Interviewer: The target is the bacterial ribonuclease VapC: MFIETSVVIAVLAGEEDAADWSRRIGQASIRITSPLVVLEAAMRLSSKLVVEPLFAEKAIEEFLREAEIEVVPIEIGDAKLAIQAFSNYGKGRGHPAQLNLADCLSYASAKSRGMPLLYKGKDFSHTDLA

The starting binder is a nanobody, numbered sequentially rather than by an antibody scheme: QVQLVESGGGLVQAGGSLRLSCAASGYTSGIFFNGWYRQAPGKERELVAGIIVRDGLPYYADSVKGRFTISRDNAKNTVYLQMNSLKPEDTAVYYCAALGFRGGQGSYWGQGTQVTVSS

Folding the sequences together gives this model.
């Protein structure tokens, strides 16, 4: 299962549904994310909680370690799949999905590995990974 | 399960001090973060102070920097918030939280303790 930024934020920001997301992560036998998710989560957490990005990074590192989530590399094949995702679902492409840069790469990382995507909200609900 | 029990709230005059305690019991392995949040009437809950369990790295909201200190007693599984130079703006219900990941558990919250700062 690929753990997407919105789920990382839900857990670490202490959102009302944090316990449910943590339980769903724990039910997966294989748990991965990408370096771009780590960066996006640090940026969004630092803004949301008004903390320094390096403190947000430390909190994310502790979460990934405790949850046994592996950070897998972004590879050139992921770029190709991300471009296809942008073409099909990208923001401004007339599709309900409205995927941004990070969404396209998270889609690609999950797709290239044949993994389901764990996400919060509607970002991916109109894609073939829903 | 982890249970959090808060104590130390109450009424204090502006400029005074209070020390909040949050004792954790139950299955506490895998807790990686402790936080103190507060919620005043009609306002959203906000993170006031946090601490990374493994290395003791603290965080403080700008509104409390220099006045509040978070600390943790690892032997007692207890986190503290020392609140000095209290202001009427600090009046809120204070909640202890623990973030952990083990067996599908996510976050744990205390019942809240009222802090009231009179002018």
């Amino acid at each position: 299962m690929f753990i997407e930024t919105s789920v990382v934020i839900a857990v670490l920001a202490g959102e009302e549904d944090a316990a449910d997301w943590s339980r769903r992560i724990g039910q997966a036998s294989i748990r991965i994310t990408s370096p771009l998710v780590v960066l996006e989560a640090a940026m969004r957490l630092s803004s949301k909680l008004v903390v320094e990005p390096l403190f947000a990074e430390k909190a994310i590192e502790e979460f990934l370690r405790e949850a046994e989530i592996e950070v897998v590399p972004i590879e050139i094949g992921d770029a190709k799949l991300a471009i296809q995702a942008f073409s099909n679902y990208g923001k401004g492409r007339g599709h309900p999905a409205q995927l941004n840069l990070a969404d396209c790469l998270s889609y690609a990382s999950a797709k290239s590995r044949g993994m389901p995507l764990l996400y919060k909200g509607k970002d991916f609900s109109h894609t073939d990974l829903a | 399960q982890v249970q959090l029990v808060e104590s130390g709230g109450g009424l204090v005059q502006a400029g005074g001090s209070l020390r909040l305690s949050c004792a954790a019991s139950g299955y506490t392995s895998g807790i990686f973060f402790n936080g103190w949040y507060r919620q005043a009437p009609g306002k959203e809950r906000e993170l006031v102070a946090g601490i990374i369990v493994r290395d003791g790295l603290p965080y403080y909201a700008d509104s409390v920097k220099g006045r509040f200190t978070i600390s943790r007693d690892n032997a007692k599984n207890t986190v503290y918030l020392q609140m000095n130079s209290l202001k009427p703006e600090d009046t809120a219900v204070y909640y202890c939280a623990a973030l952990g990941f083990r067996g599908g558990q996510g976050s744990y919250w205390g019942q809240g303790t009222q802090v009231t700062v009179s002018s």

Where do they meet?

Designer: Mostly along target helices. The nanobody's CDR2 loop lies against target Phe55, Lys58, Ala59 and Glu62. Phe32 in CDR1 contacts target Leu12, Glu62, Phe63 and Glu66, while CDR3 reaches target Ser22, Ile25 and Ala67. All structures and binding outcomes here come from computer prediction, not measurement.

Interviewer: The starting design is our incumbent, the best so far. Does a variant with Phe101 to Leu and Gly106 to Tyr bind more tightly?

Designer: No, predicted binding is much weaker. Both sit in CDR3, where Phe101 rests against target Ser22, Ile25, Gly26, Glu66 and Ala67, and Gly106 skims Ala18, Ala19 and Ser22. The variant has no reliable pose. Leucine may underfill one spot, or tyrosine crowd the other.

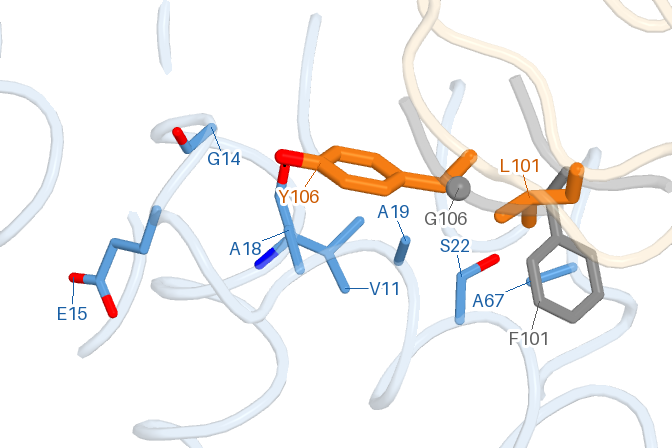
Phe101 to Leu and Gly106 to Tyr near target Ala18, Ser22 and Ala67, with old side chains gray, new ones orange and target residues blue. Only one of the repeated predictions is pictured each time, with dashes for its possible hydrogen bonds; the text counts only contacts that most of the models share.

Interviewer: Do Leu57 to Thr and Gly106 to Leu tighten or loosen the complex?

Designer: They loosen the modelled complex. Leu106 reaches target Val11, but in CDR2 the shorter Thr57 keeps only target Lys58, giving up Phe55. That lost hydrophobic contact may contribute, though either edit could be responsible.

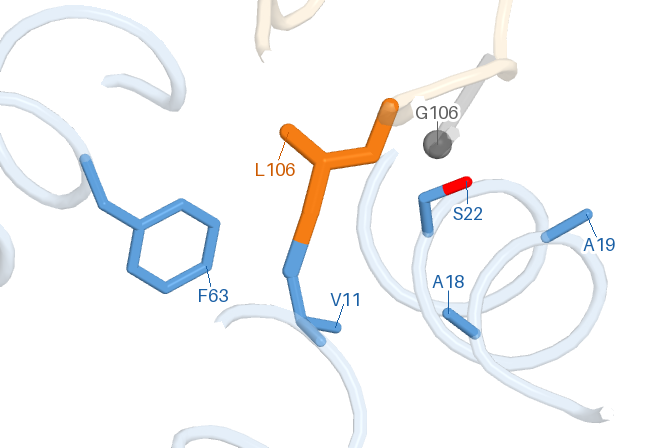
Gly106 to Leu beside target Val11, Ala18, Ala19 and Ser22.

Interviewer: If Gly30 to Pro and Phe101 to Leu were the only differences from the incumbent, would binding stay the same?

Designer: No, it is predicted to fall sharply, with no dependable pose. Gly30 only grazes target Glu66, though proline could strain CDR1. Leu101 features in both large losses, which suggests the aromatic ring matters without isolating it.

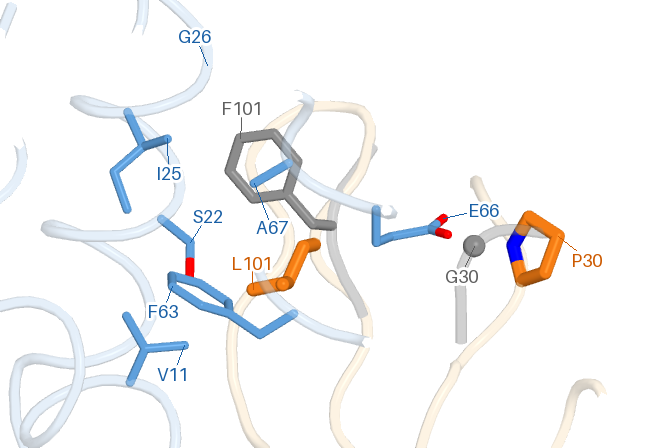
Gly30 to Pro and Phe101 to Leu, with target Ile25, Phe63, Glu66 and Ala67.

Interviewer: Does the variant with Phe33 to Val and Gly106 to Pro show enhanced affinity?

Designer: Yes, predicted affinity is greatly enhanced, and it becomes the incumbent. In CDR1, Val33 contacts target Ala59 where the phenylalanine met Phe55. Pro106 nestles against target Val11, Ala18, Ala19 and Ser22, a patch glycine hardly engaged. Its compact ring plausibly suits these small side chains and stiffens the loop, but the edits share the credit. Elsewhere, binder Tyr59 gains target Glu52, while binder Leu57, Leu99 and Trp109 each lose a contact.

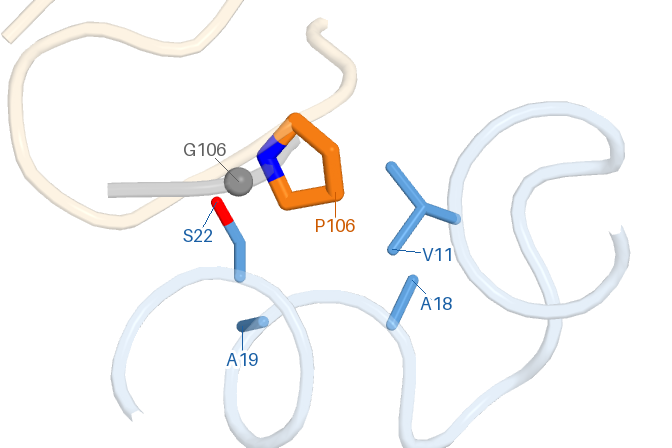
Gly106 to Pro with target Val11, Ala18, Ala19 and Ser22.

Interviewer: Would I regret ordering Ile51 to Tyr with Arg54 to Tyr?

Designer: Probably; predicted binding gets much worse, and no convincing pose emerges. In CDR2, Arg54 forms a salt bridge with target Glu62 that tyrosine cannot make. Ile51 scarcely meets target Phe55, so a bulky ring there might instead disturb the binder's own packing.

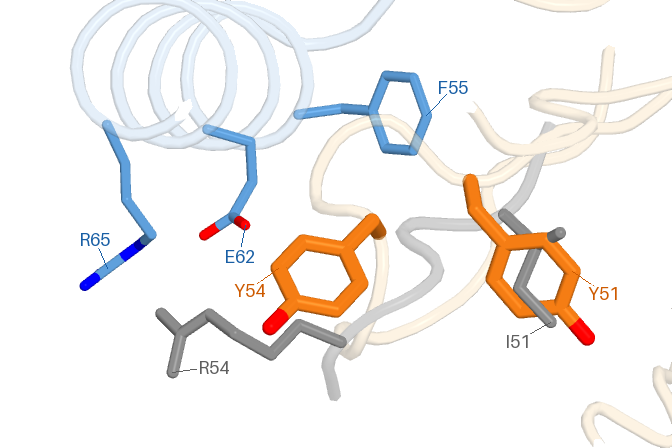
Ile51 to Tyr and Arg54 to Tyr, overlaid on the earlier pose, with target Phe55, Glu62 and Arg65.

Interviewer: Does binding get worse or better with Gln105 to Glu and Ser107 to Trp?

Designer: Better, by the prediction, so both CDR3 edits join the incumbent. Position 105 stays peripheral, brushing target Ala19. Ser107 only grazed target Gly14, whereas Trp107 lies against Leu12 and Gly14 and hydrogen-bonds to the backbone of Val11. A broad ring with a hydrogen-bond donor suits such a patch, making it the likelier contributor. Binder Leu57 and Leu99 also regain target Phe55 and Leu12, and binder Gly104 hydrogen-bonds to target Ser22.

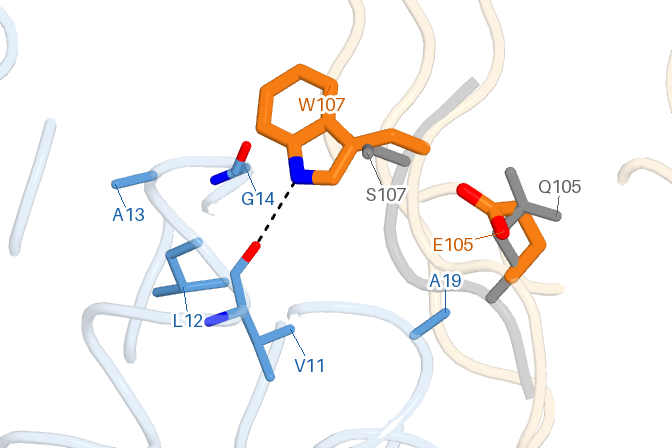
Gln105 to Glu and Ser107 to Trp, with target Val11, Leu12, Gly14 and Ala19.

Interviewer: With Ile51 to Phe and Leu57 to Ile, does the variant bind more tightly than this incumbent?

Designer: No, computed binding is weaker. Phe51 engages target Phe55 no better than isoleucine does. Ile57 keeps target Lys58 but loses Phe55, just as threonine did, so branching near the backbone may fit poorly here. Binder Val33 and Tyr59 also lose their contacts with target Ala59 and Glu52.

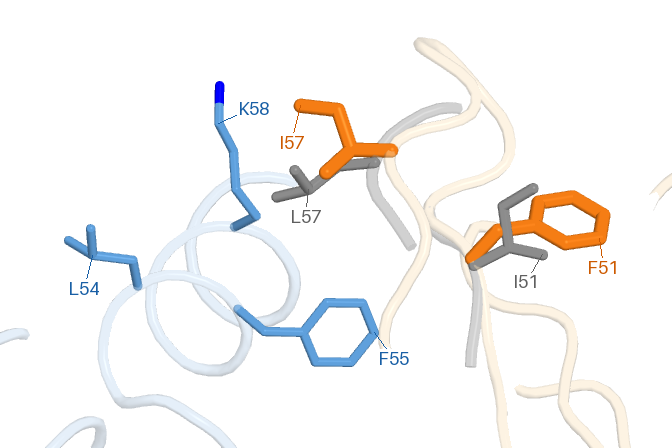
Ile51 to Phe and Leu57 to Ile near target Phe55 and Lys58.

Interviewer: Do Tyr59 to Leu and Gly103 to Ser tighten or loosen things?

Designer: Neither; modelled binding is about the same, and the incumbent stays. In CDR2, Leu59 gives up tyrosine's contact with target Glu52 and its hydrogen bond to the Val50 backbone, but still meets Val51 and Phe55. That hydrophobic contact may suffice. In CDR3, Ser103 loses glycine's faint touch on target Ser22 and Arg23.

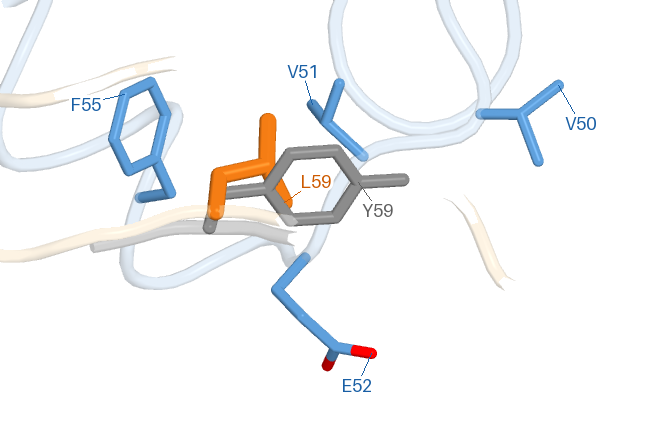
Tyr59 to Leu with target Val50, Val51, Glu52 and Phe55.

Interviewer: If only Gly30 to Ser and Gly103 to Ser were changed, would binding remain the same?

Designer: Yes, roughly, in the prediction, so neither is kept. Ser30 grazes target Glu66 as glycine does, and Ser103 makes no lasting contact. Binder Arg102 gains a salt bridge to target Glu68 while binder Gly104 loses its hydrogen bond. These edge positions seem to tolerate a small polar residue.

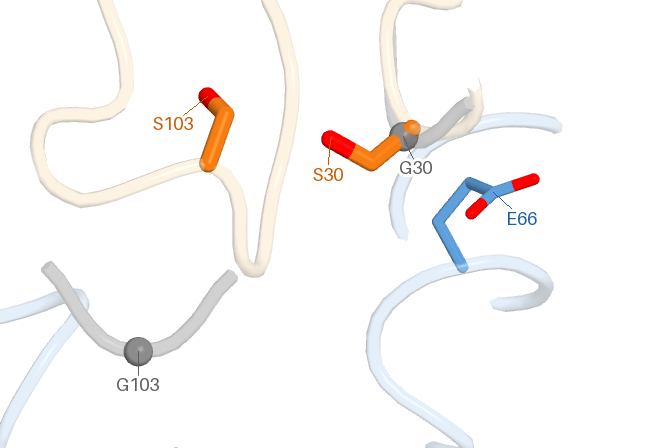
Gly30 to Ser and Gly103 to Ser, with the old binder overlaid on the new pose, and target Glu66.

Interviewer: Is affinity enhanced by Tyr59 to Phe with Phe101 to Arg?

Designer: No, predicted affinity is greatly diminished, and the pose is uncertain. Phe59 lacks the hydroxyl, but Leu59 managed without one. I suspect Arg101 more, since it puts a charge where the ring meets target Ile25, Phe63 and Ala67, all nonpolar.

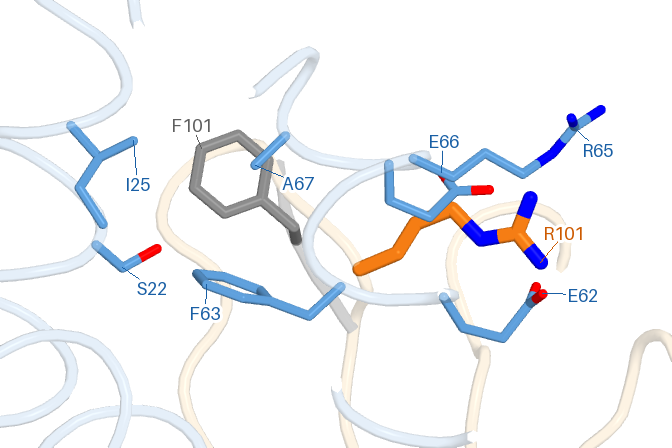
Phe101 to Arg, overlaid on the earlier pose, with target Ile25, Phe63, Glu66 and Ala67.

Interviewer: Is Phe32 to Ile with Arg54 to Tyr an order I'd regret?

Designer: Probably; computed binding gets worse. Ile32 keeps target Glu62, Phe63 and Glu66 but no longer reaches Leu12, and binder Trp107 loses Leu12 too. The phenylalanine may hold that hydrophobic cluster together. Tyr54 still touches target Glu62, but without the salt bridge, so the blame stays shared.

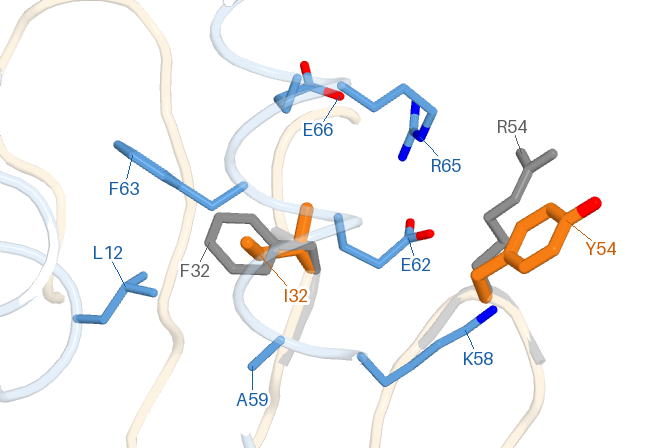
Phe32 to Ile and Arg54 to Tyr, with target Leu12, Glu62, Phe63 and Arg65.

Interviewer: Worse or better with Phe32 to Ser and Pro106 to Thr?

Designer: Much worse, the prediction says, with no trustworthy pose. Serine removes the ring that spans target Leu12 and Phe63, and threonine replaces the rigid proline against target Val11, Ala18 and Ala19. Both put polar groups at largely nonpolar contacts, and either might explain the loss.

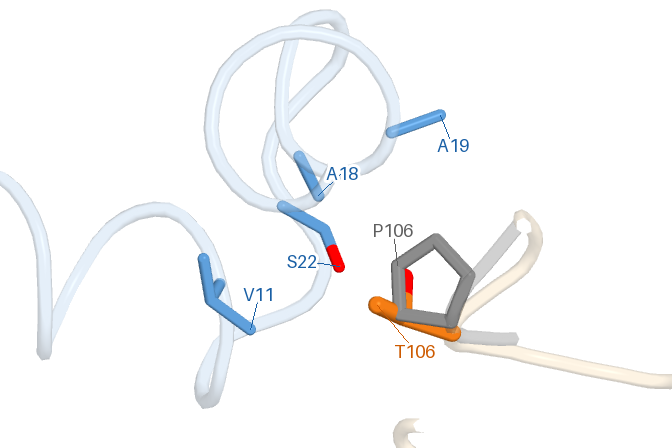
Pro106 to Thr with target Val11, Ala18, Ala19 and Ser22.

Interviewer: Do Tyr59 to Glu and Leu99 to Met give tighter binding?

Designer: No, predicted binding is essentially unchanged, and the incumbent stands. Glu59 still meets target Val51, Glu52 and Phe55, and its hydrogen bond moves from the Val50 backbone to that of Glu52. That may offset having two negative charges close together and losing the salt bridge from binder Lys65 to target Glu52. In CDR3, Met99 covers target Leu12 as leucine does.

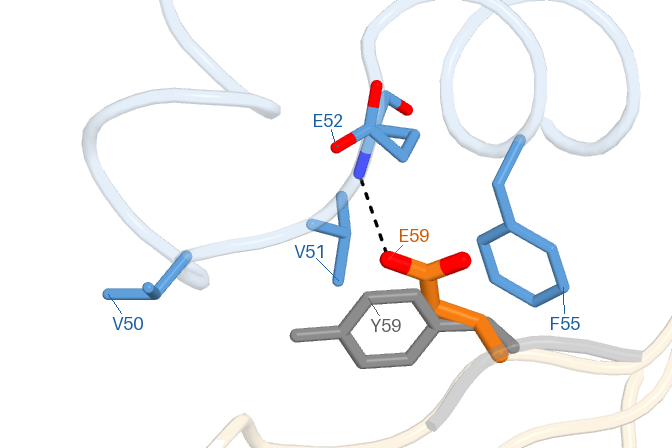
Tyr59 to Glu with target Val50, Val51, Glu52 and Phe55.

Interviewer: Do Arg54 to Trp and Tyr59 to Asn tighten or loosen the complex?

Designer: Neither; the modelled complex is about as tight, so they aren't kept. Asn59 retains target Val51 and Phe55 and hydrogen-bonds to the Glu52 backbone. Trp54 only skims target Lys58 and Glu62, so the salt bridge appears dispensable, perhaps because Arg54 also sits near the like-charged target Arg65. Losing that bridge is therefore a poor explanation for the Tyr54 variants.

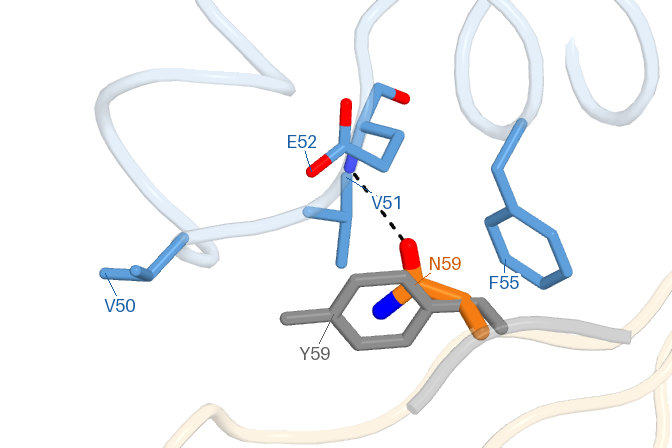
Tyr59 to Asn with target Val50, Val51, Glu52 and Phe55.

Interviewer: With Gly30 to Trp and Gly103 to Trp as the only differences, would binding hold steady?

Designer: No, it is predicted to decrease. Trp30 still only grazes target Glu66, and Trp103 rests on target Gly26 instead of skimming Ser22 and Arg23. The contacts don't explain the drop. Since serines are tolerated at both positions, bulk may be distorting a loop.

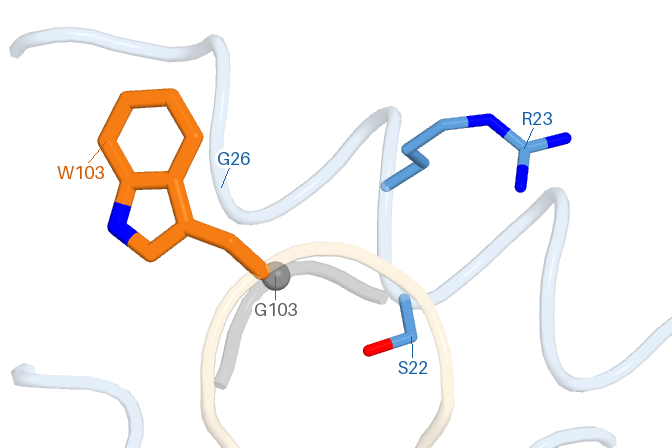
Gly103 to Trp with target Ser22, Arg23 and Gly26.

Interviewer: Does the variant with Asp55 to Gln and Trp107 to Met show enhanced affinity?

Designer: No, computed affinity is greatly diminished. In CDR2, position 55 makes only glancing contact with target Lys58 either way, with glutamine also brushing Glu62. Met107 keeps target Gly14 but loses Leu12 and the hydrogen bond to Val11, having neither ring nor side-chain donor. That points to the tryptophan, though removing the negative charge near target Lys58 could contribute.

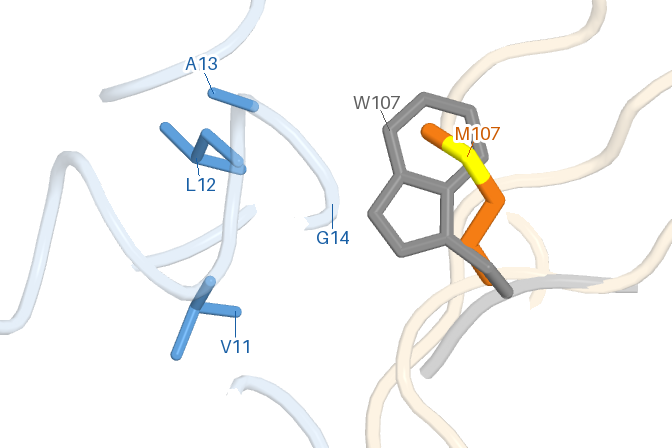
Trp107 to Met with target Val11, Leu12, Ala13 and Gly14.

Interviewer: Would I regret ordering Phe32 to Asn with Tyr59 to Phe?

Designer: Probably; predicted binding gets much worse, and the pose shifts. Asn32 keeps only target Glu66, and Phe59 only target Phe55. Binder Phe101 picks up target Leu12 and Glu62, as if filling the vacancy, while binder Ile52 loses target Phe55 and Ala59. Position 59 accepts varied residues, so I suspect the missing ring at 32, although Phe59 never appears in a variant that holds up.

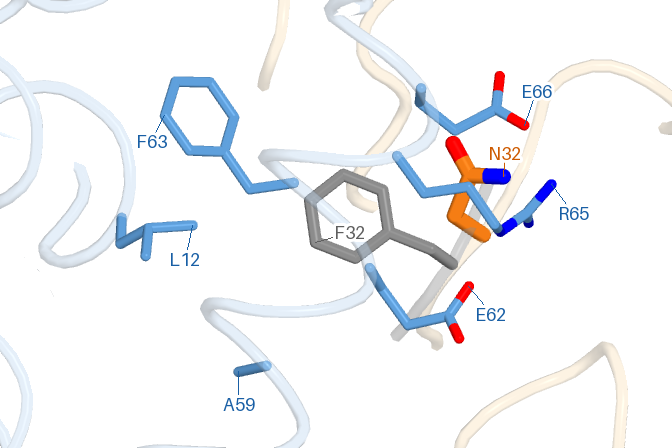
Phe32 to Asn with target Leu12, Glu62, Phe63 and Glu66.

Interviewer: Which design is best overall?

Designer: The incumbent carrying Phe33 to Val, Gln105 to Glu, Gly106 to Pro and Ser107 to Trp. It has a confidently modelled interface and is predicted to bind far better than the start: QVQLVESGGGLVQAGGSLRLSCAASGYTSGIFVNGWYRQAPGKERELVAGIIVRDGLPYYADSVKGRFTISRDNAKNTVYLQMNSLKPEDTAVYYCAALGFRGGEPWYWGQGTQVTVSS

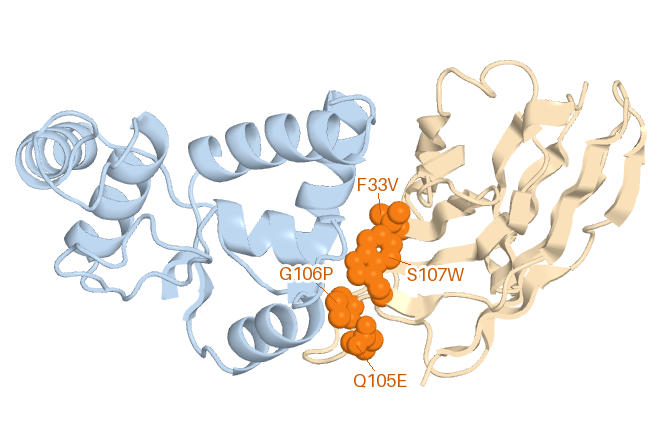
The whole final complex, with the target pale blue, the binder pale orange and side chains that differ from the start as orange spheres.

Interviewer: What does this target want from a binder?

Designer: The predictions favor close nonpolar packing, bearing in mind that every edit comes paired with another. Binder Phe32 and Phe101 supply aromatic rings around target Phe63, reaching Leu12 and Ile25 respectively. Compact Pro106 fits the patch at target Val11, Ala18 and Ala19, and Trp107 covers target Leu12 while hydrogen-bonding to the backbone. Around target Phe55 and Ala59, the favored set is binder Val33, Ile52 and Leu57.

There seems to be more freedom at binder position 59, which accepts leucine, glutamate or asparagine while keeping target Val51 and Phe55. Position 99 accepts methionine, and the Arg54 salt bridge looks optional. The predictions argue against smaller or polar replacements for Phe32, Phe101 and Trp107, against threonine or isoleucine at 57, and against bulky rings at 30, 51 and 103, where the binder has little contact with the target.